# Side-chain replacements in a minibinder against a Massilia nucleotidyltransferase domain-containing protein

The surface this binder covers is a mostly hydrophobic helix face, together with a neighbouring strand and nearby loops. It belongs to a nucleotidyltransferase domain-containing protein from Massilia, and the sequence here may be just one domain of it. All structures and binding outcomes below are computed, not measured.

Target: MKPSQALCLYREDLRALALERGLVEVRVFGSTARGEDREDSDLDLLLTVDAAGTLFPAMGFILEAQRRFPGVAIDAVTNIMARPEILNAAMREGFLL

Starting binder: MKAYAFEPLEEGADIEKLKKKLEKFLKENGIKNFTVSEGDGFFIAVVDEDGLSEKEIEKLEDYTDKLVEKFAKKNNVTSVSASSHQ

This is the structural model for those sequences.
Amino acid sequence: MKPSQALCLYREDLRALALERGLVEVRVFGSTARGEDREDSDLDLLLTVDAAGTLFPAMGFILEAQRRFPGVAIDAVTNIMARPEILNAAMREGFLL
Amino acid sequence: MKAYAFEPLEEGADIEKLKKKLEKFLKENGIKNFTVSEGDGFFIAVVDEDGLSEKEIEKLEDYTDKLVEKFAKKNNVTSVSASSHQ
């Protein structure tokens, strides 16, 4: 399915999972945010973790999301690993989950 | 850097044993700068990319992705990743 279709079905569940895992926020960006996603597109997510935290919350979120919602591939970056140009693109074109 | 998380498909799998297998596998296949840590039912490998050019990072990530895929299939684990770029 398209990532935009997956969001129609699972947005609230994904938001709840992000909170459960301790993420500060999740932002959708890339082709889904631009309205250009296709059936073979990834769901591009920027995962914001606590500045003093570890990668475990973000990676746990990705593992659980892939298990619960297998119809779409998640392509994730985190705020603590992302290059500035990726962060800027996500903030410009993205929307909060 | 690039992070990979591994979760066993089988309940009751020995995470410490799988972690040690991954460390050995990565070293044997030429991955030198990485760390593996475990938590709450899964483990994470972080591959350090400091000091590499964008071209070198792309090559390293392509190679490491394939290694992780081979490891995951052989050892019956799910793998996911997160990176510093798309």

The 86-residue binder lays its sheet across target L55, F56, M59 and L63, while its C-terminal end runs past target A76, R83 and F29. Each mutant is built on and compared with the best design so far, the current lead, which at first is the starting binder.

## A5L

Binder A5, on the first strand, rests against target M59 and L63. With leucine there, the prediction is for much weaker binding than the current lead. No reliable pose emerges, so there are no new contacts to read. The space against the helix is probably too shallow for leucine.

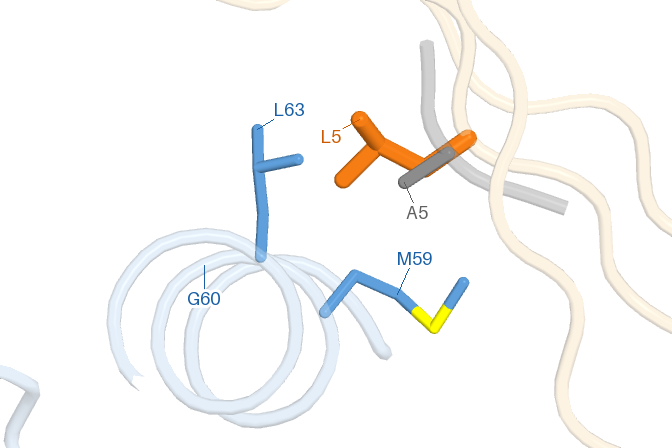
A5L beside target M59, G60 and L63, with the old side chain in gray, the new one in orange and target residues in blue. Dashes in these pictures mark polar contacts in a single prediction; the text goes by what most predictions agree on, which may be fewer bonds.

## Q86M

The binder's terminal Q86 lies against target F29. Introduce Q86M and you get a predicted improvement in binding, making this the current lead. The methionine holds no consistent contact with the target in this model, so the contacts don't explain the gain.

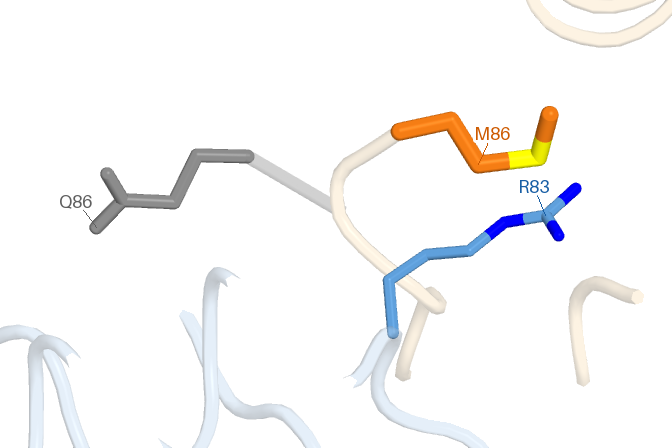
Q86M near target R83, with the old binder laid onto the new pose.

## A5F

This replacement puts an aromatic ring where binder A5 meets target M59 and L63. When A5F is introduced, the modelled complex is far weaker. As with leucine, the binder finds no dependable pose, which suggests that hydrophobicity cannot make up for excess bulk here.

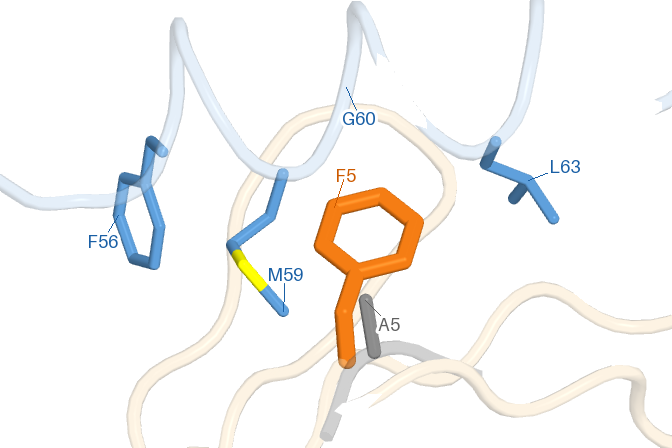
A5F with target F56, M59, G60 and L63.

## F42Y/S83G

Binder F42 sits on target F56, M59, G60 and L63, and binder S83 makes a backbone hydrogen bond with target A76. The F42Y/S83G mutant should bind far less avidly than the current lead.

Y42 hydrogen-bonds to the target F56 backbone but gives up M59 and G60. G83 keeps the bond to A76, while binder S84 loses its backbone bond to target R83. The hydroxyl may disturb packing and glycine may loosen the strand, but this pair can't separate the two effects.

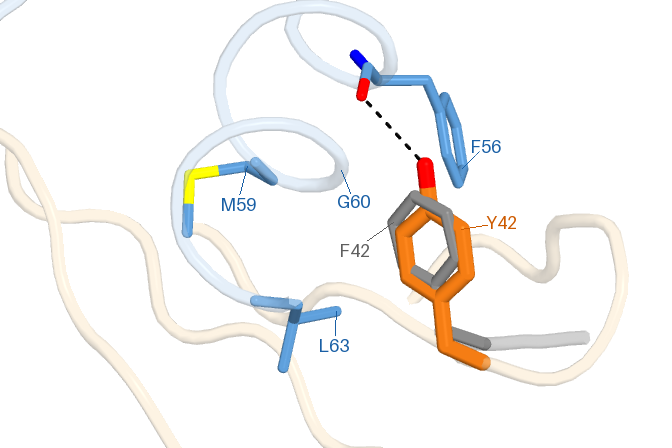
The F42Y replacement with target F56, M59, G60 and L63.

## E7K/V80G

Binder E7 leans on target L63 and forms a salt bridge with R67. Binder V80 contacts target I62, L63 and Q66. The E7K/V80G variant gains predicted strength over the current lead and takes its place.

K7 only grazes L63, without the salt bridge, and G80 just brushes target M59, I62, L63 and Q66. Binder S79, however, gains a backbone hydrogen bond to Q66. Removing the valine may let the strand settle closer, though neither replacement can be credited alone.

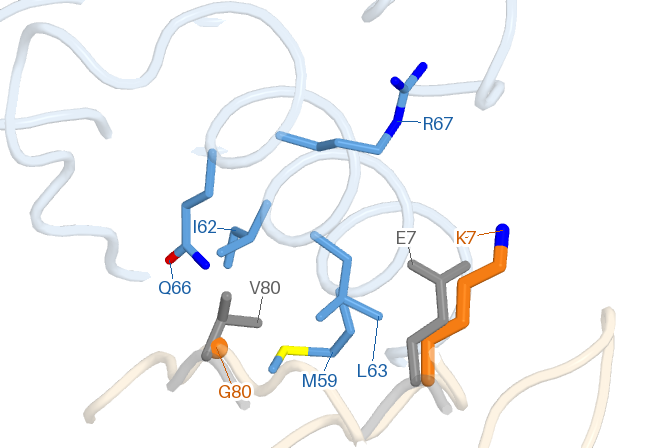
V80G and E7K with target M59, I62, L63, Q66 and R67.

## A5L in the E7K/V80G/Q86M background

Binder A5 still contacts target M59 and L63 in the current lead. Adding A5L should make binding much weaker. Again no trustworthy pose appears, so the changes at binder positions 7, 80 and 86 have apparently made no room for leucine.

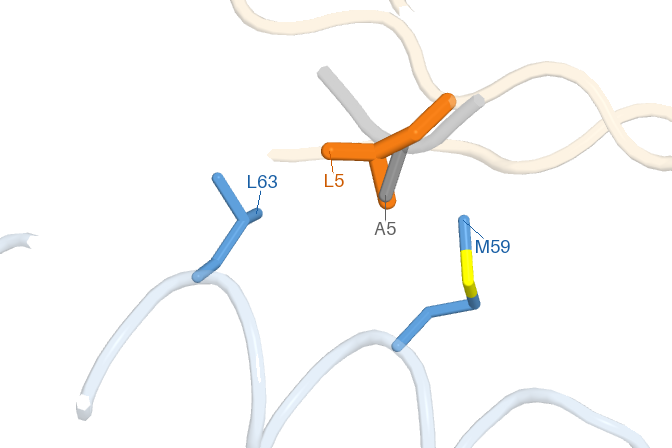
A5L next to target M59 and L63.

## I44T

Binder I44, on the third strand, nestles against target L55, F56 and M59. For I44T, the computed verdict is greatly weakened binding. Threonine keeps F56 and M59 but no longer reaches L55. It is also β-branched, so the likely cost lies in putting a shorter, polar side chain into a greasy patch.

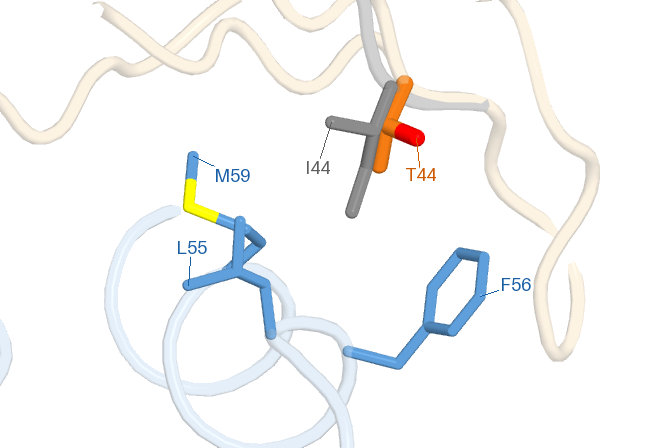
I44T with target L55, F56 and M59.

## K7L/M86W

Binder K7 makes only glancing contact with target L63. In the current lead, binder M86 has settled against target F29, D44, D75, V77 and I86. Introduce K7L/M86W and the model shows a decline in binding.

L7 packs against L63, but W86 retains only target F29 and I86. A rigid indole may fit this recess less well than flexible methionine, although the leucine could also be responsible.

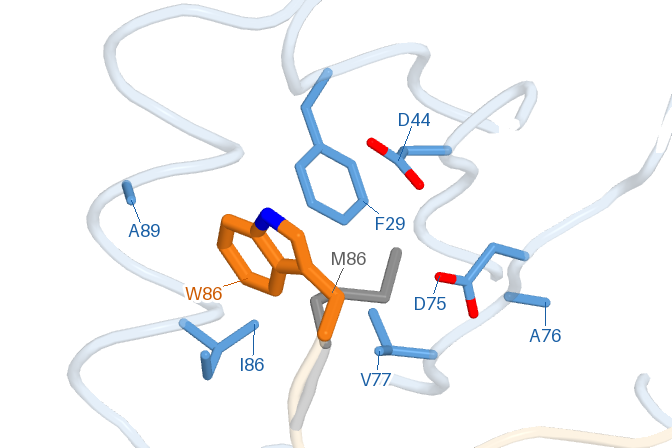
The M86W replacement among target F29, D44, D75, A76, V77, I86 and A89.

## A3W

Binder A3 sits against target M59 and M81. With A3W, the predicted complex is much weaker, and the binder cannot be placed with confidence. Like position 5 on the same face of the strand, this site probably lies too close to the target for a large ring.

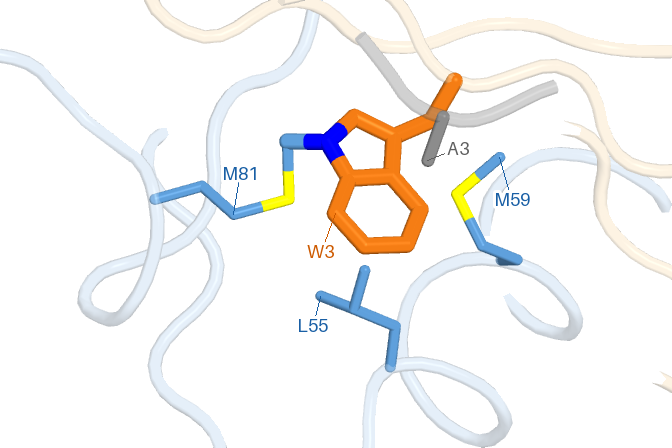
A3W with target L55, M59 and M81.

## K7F/I44V

Binder K7 skims target L63, while binder I44 contacts L55, F56 and M59. The K7F/I44V mutant is expected to bind far less avidly than the current lead, and it yields no credible pose. Valine shortens position 44 as threonine does, which could cost packing, but phenylalanine at position 7 may be disruptive too.

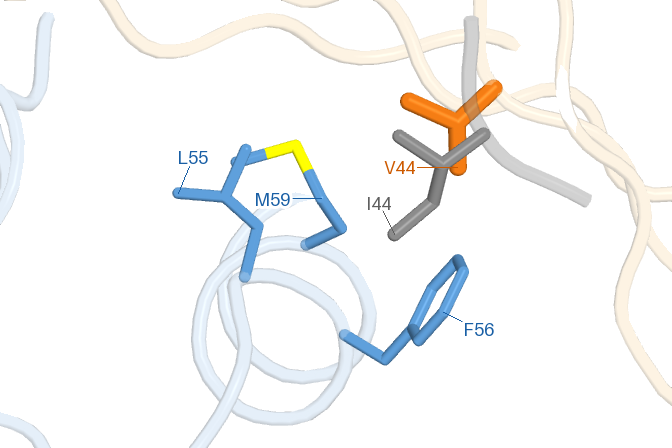
The I44V replacement with target L55, F56 and M59.

## F42Y

Here the only change is a hydroxyl on binder F42, the ring that covers target F56, M59, G60 and L63. The modelled interaction loses a great deal of strength against the current lead.

Y42 hydrogen-bonds to the backbone of target F56 and G60 and still packs against F56, G60 and L63, but M59 drops away, as it does in F42Y/S83G. Tyrosine alone is therefore enough for a large predicted loss. Its hydrogen bonds probably don't repay the cost of burying a polar group and disturbing the packing.

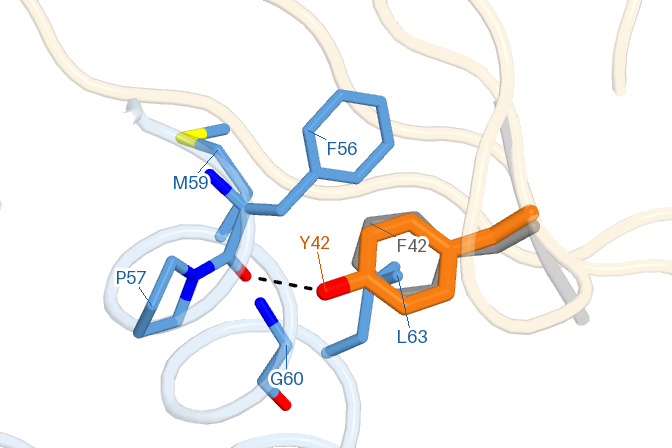
F42Y with target F56, P57, M59, G60 and L63.

## M86Q

This restores glutamine where binder M86 touches target F29, D44, D75, V77 and I86. Adding M86Q should leave binding about the same, so the current lead keeps methionine. Q86 merely brushes target I86. That so much contact can go with so little effect suggests the tail contributes little in this background, despite the earlier predicted gain from Q86M.

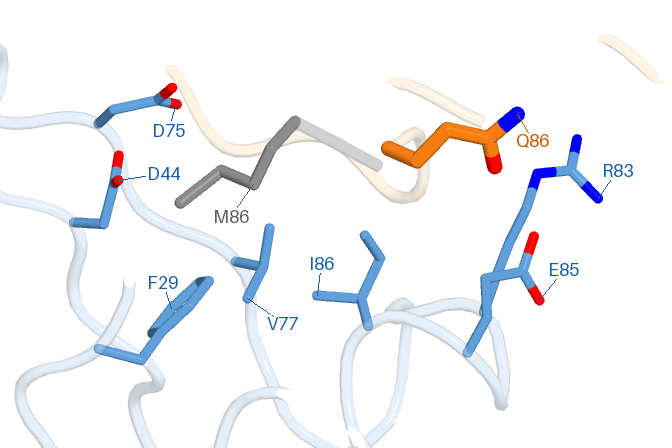
M86Q with target F29, D44, D75, V77, R83, E85 and I86.

## A82M

Binder A82, on the fourth strand, touches only target M59. For A82M, the prediction is improved binding, and this mutant becomes the current lead.

The methionine reaches target A58, M59, I62, A76, V77, T78 and M81, apparently filling a pocket between helix and strand. That burial seems to outweigh the losses: binder A3 leaves target M81, and binder S83 and S84 give up their backbone bonds to target A76 and R83.

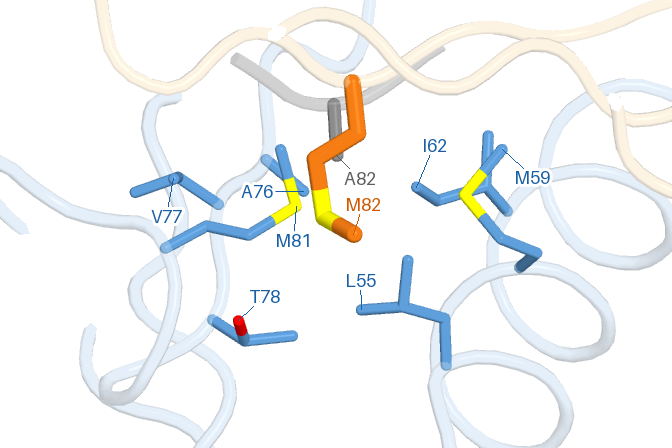
A82M among target L55, M59, I62, A76, V77, T78 and M81.

## S79T

Binder S79 makes a backbone hydrogen bond to target Q66. Introduce S79T and you get no real shift in predicted binding, so serine stays. Threonine makes the same bond, as you might expect when the contact uses the binder's main chain.

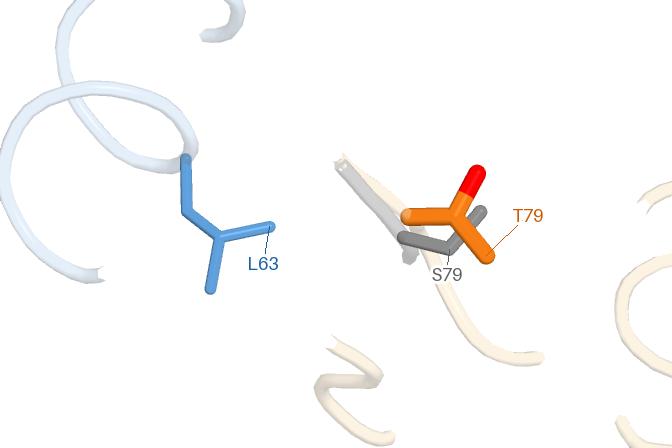
S79T near target L63.

## M1Q/S84R

In the current lead, binder M1 lies on target L55 and M81, and binder S84 also touches M81. When M1Q/S84R is introduced, the computed complex is far weaker.

Q1 hardly reaches L55 or M81, and R84 lies against target R83 instead of M81. Binder S79 loses its bond to Q66, and binder M86 loses target I86. Reduced hydrophobic cover and neighbouring positive charges are both plausible causes, and neither is tested alone.

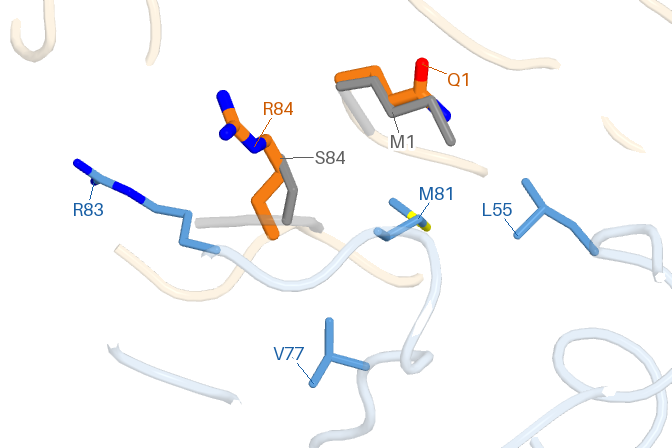
S84R and M1Q with target L55, V77, M81 and R83.

## A3Y/M82I

Binder A3 now touches only target M59, while binder M82 occupies the pocket between the target's helix and strand. The A3Y/M82I mutant should bind much less avidly than the current lead.

Y3 contacts target L55, M59 and M81, and I82 keeps the pocket contacts except M81. Binder K7 and T78 gain target L63, and binder S83 regains its bond to A76. However, binder M1 loses target M81, F42 loses G60 and I44 loses L55. The tyrosine may wedge the sheet out of position, in keeping with A3W, but the branched isoleucine could share the blame.

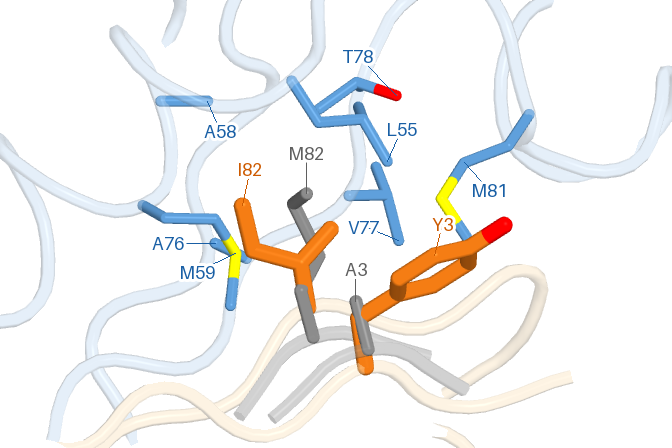
M82I and A3Y with target L55, A58, M59, A76, V77, T78 and M81.

## F42M

This replacement swaps binder F42, which packs against target F56, M59, G60 and L63, for a flexible nonpolar chain. The variant roughly keeps the predicted strength of the current lead, which stays as it is.

M42 covers the same target residues, though binder A3 loses M59 and binder E54 loses its salt bridge with target R83. Taken with F42Y, this suggests that nonpolar coverage matters more here than aromaticity.

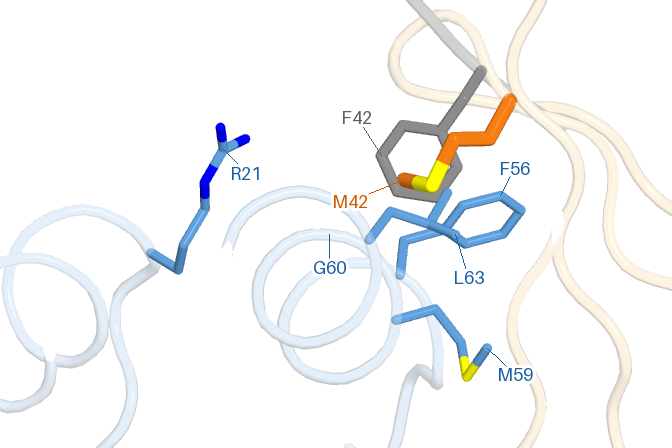
F42M with target R21, F56, M59, G60 and L63.

## The final design and what this target favors

The best design carries E7K/V80G/A82M/Q86M. It has a confidently modelled interface and is predicted to bind far better than the starting binder.

Final binder: MKAYAFKPLEEGADIEKLKKKLEKFLKENGIKNFTVSEGDGFFIAVVDEDGLSEKEIEKLEDYTDKLVEKFAKKNNVTSGSMSSHM

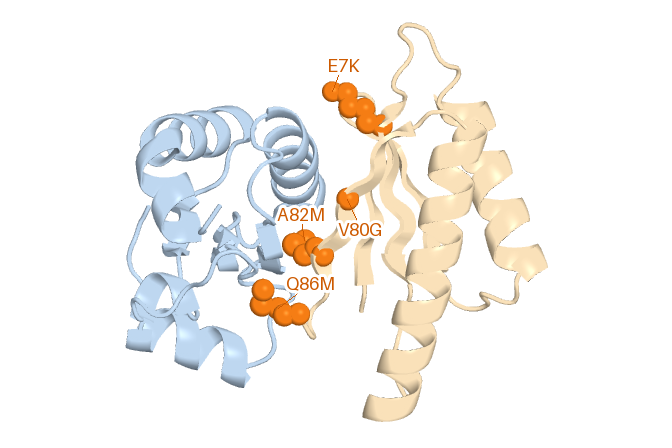
The whole final complex, with the target in pale blue, the binder in pale orange and the side chains that differ from the start as orange spheres.

The predictions favor close, nonpolar packing around target M59. At binder position 42 that means phenylalanine or methionine, and at 44, isoleucine reaching target L55. Methionine at 82 suits the pocket lined by target A58, I62, A76, V77, T78 and M81. Binder positions 3 and 5 do best as alanine, probably because the sheet lies so close to the helix there.

Around the edge, the models favor K7 and G80 as a pair, with serine or threonine at 79 for the backbone bond to target Q66. Position 86 accepts methionine or glutamine once that pair is present. Binder M1 and S84 are best retained, though they are only tested together.

The replacements to avoid, by these predictions, are bulky residues at 3 or 5, tyrosine at 42 and threonine at 44. Extra contacts or hydrogen bonds are no guarantee of a predicted gain, especially when they come at the expense of packing on the target helix.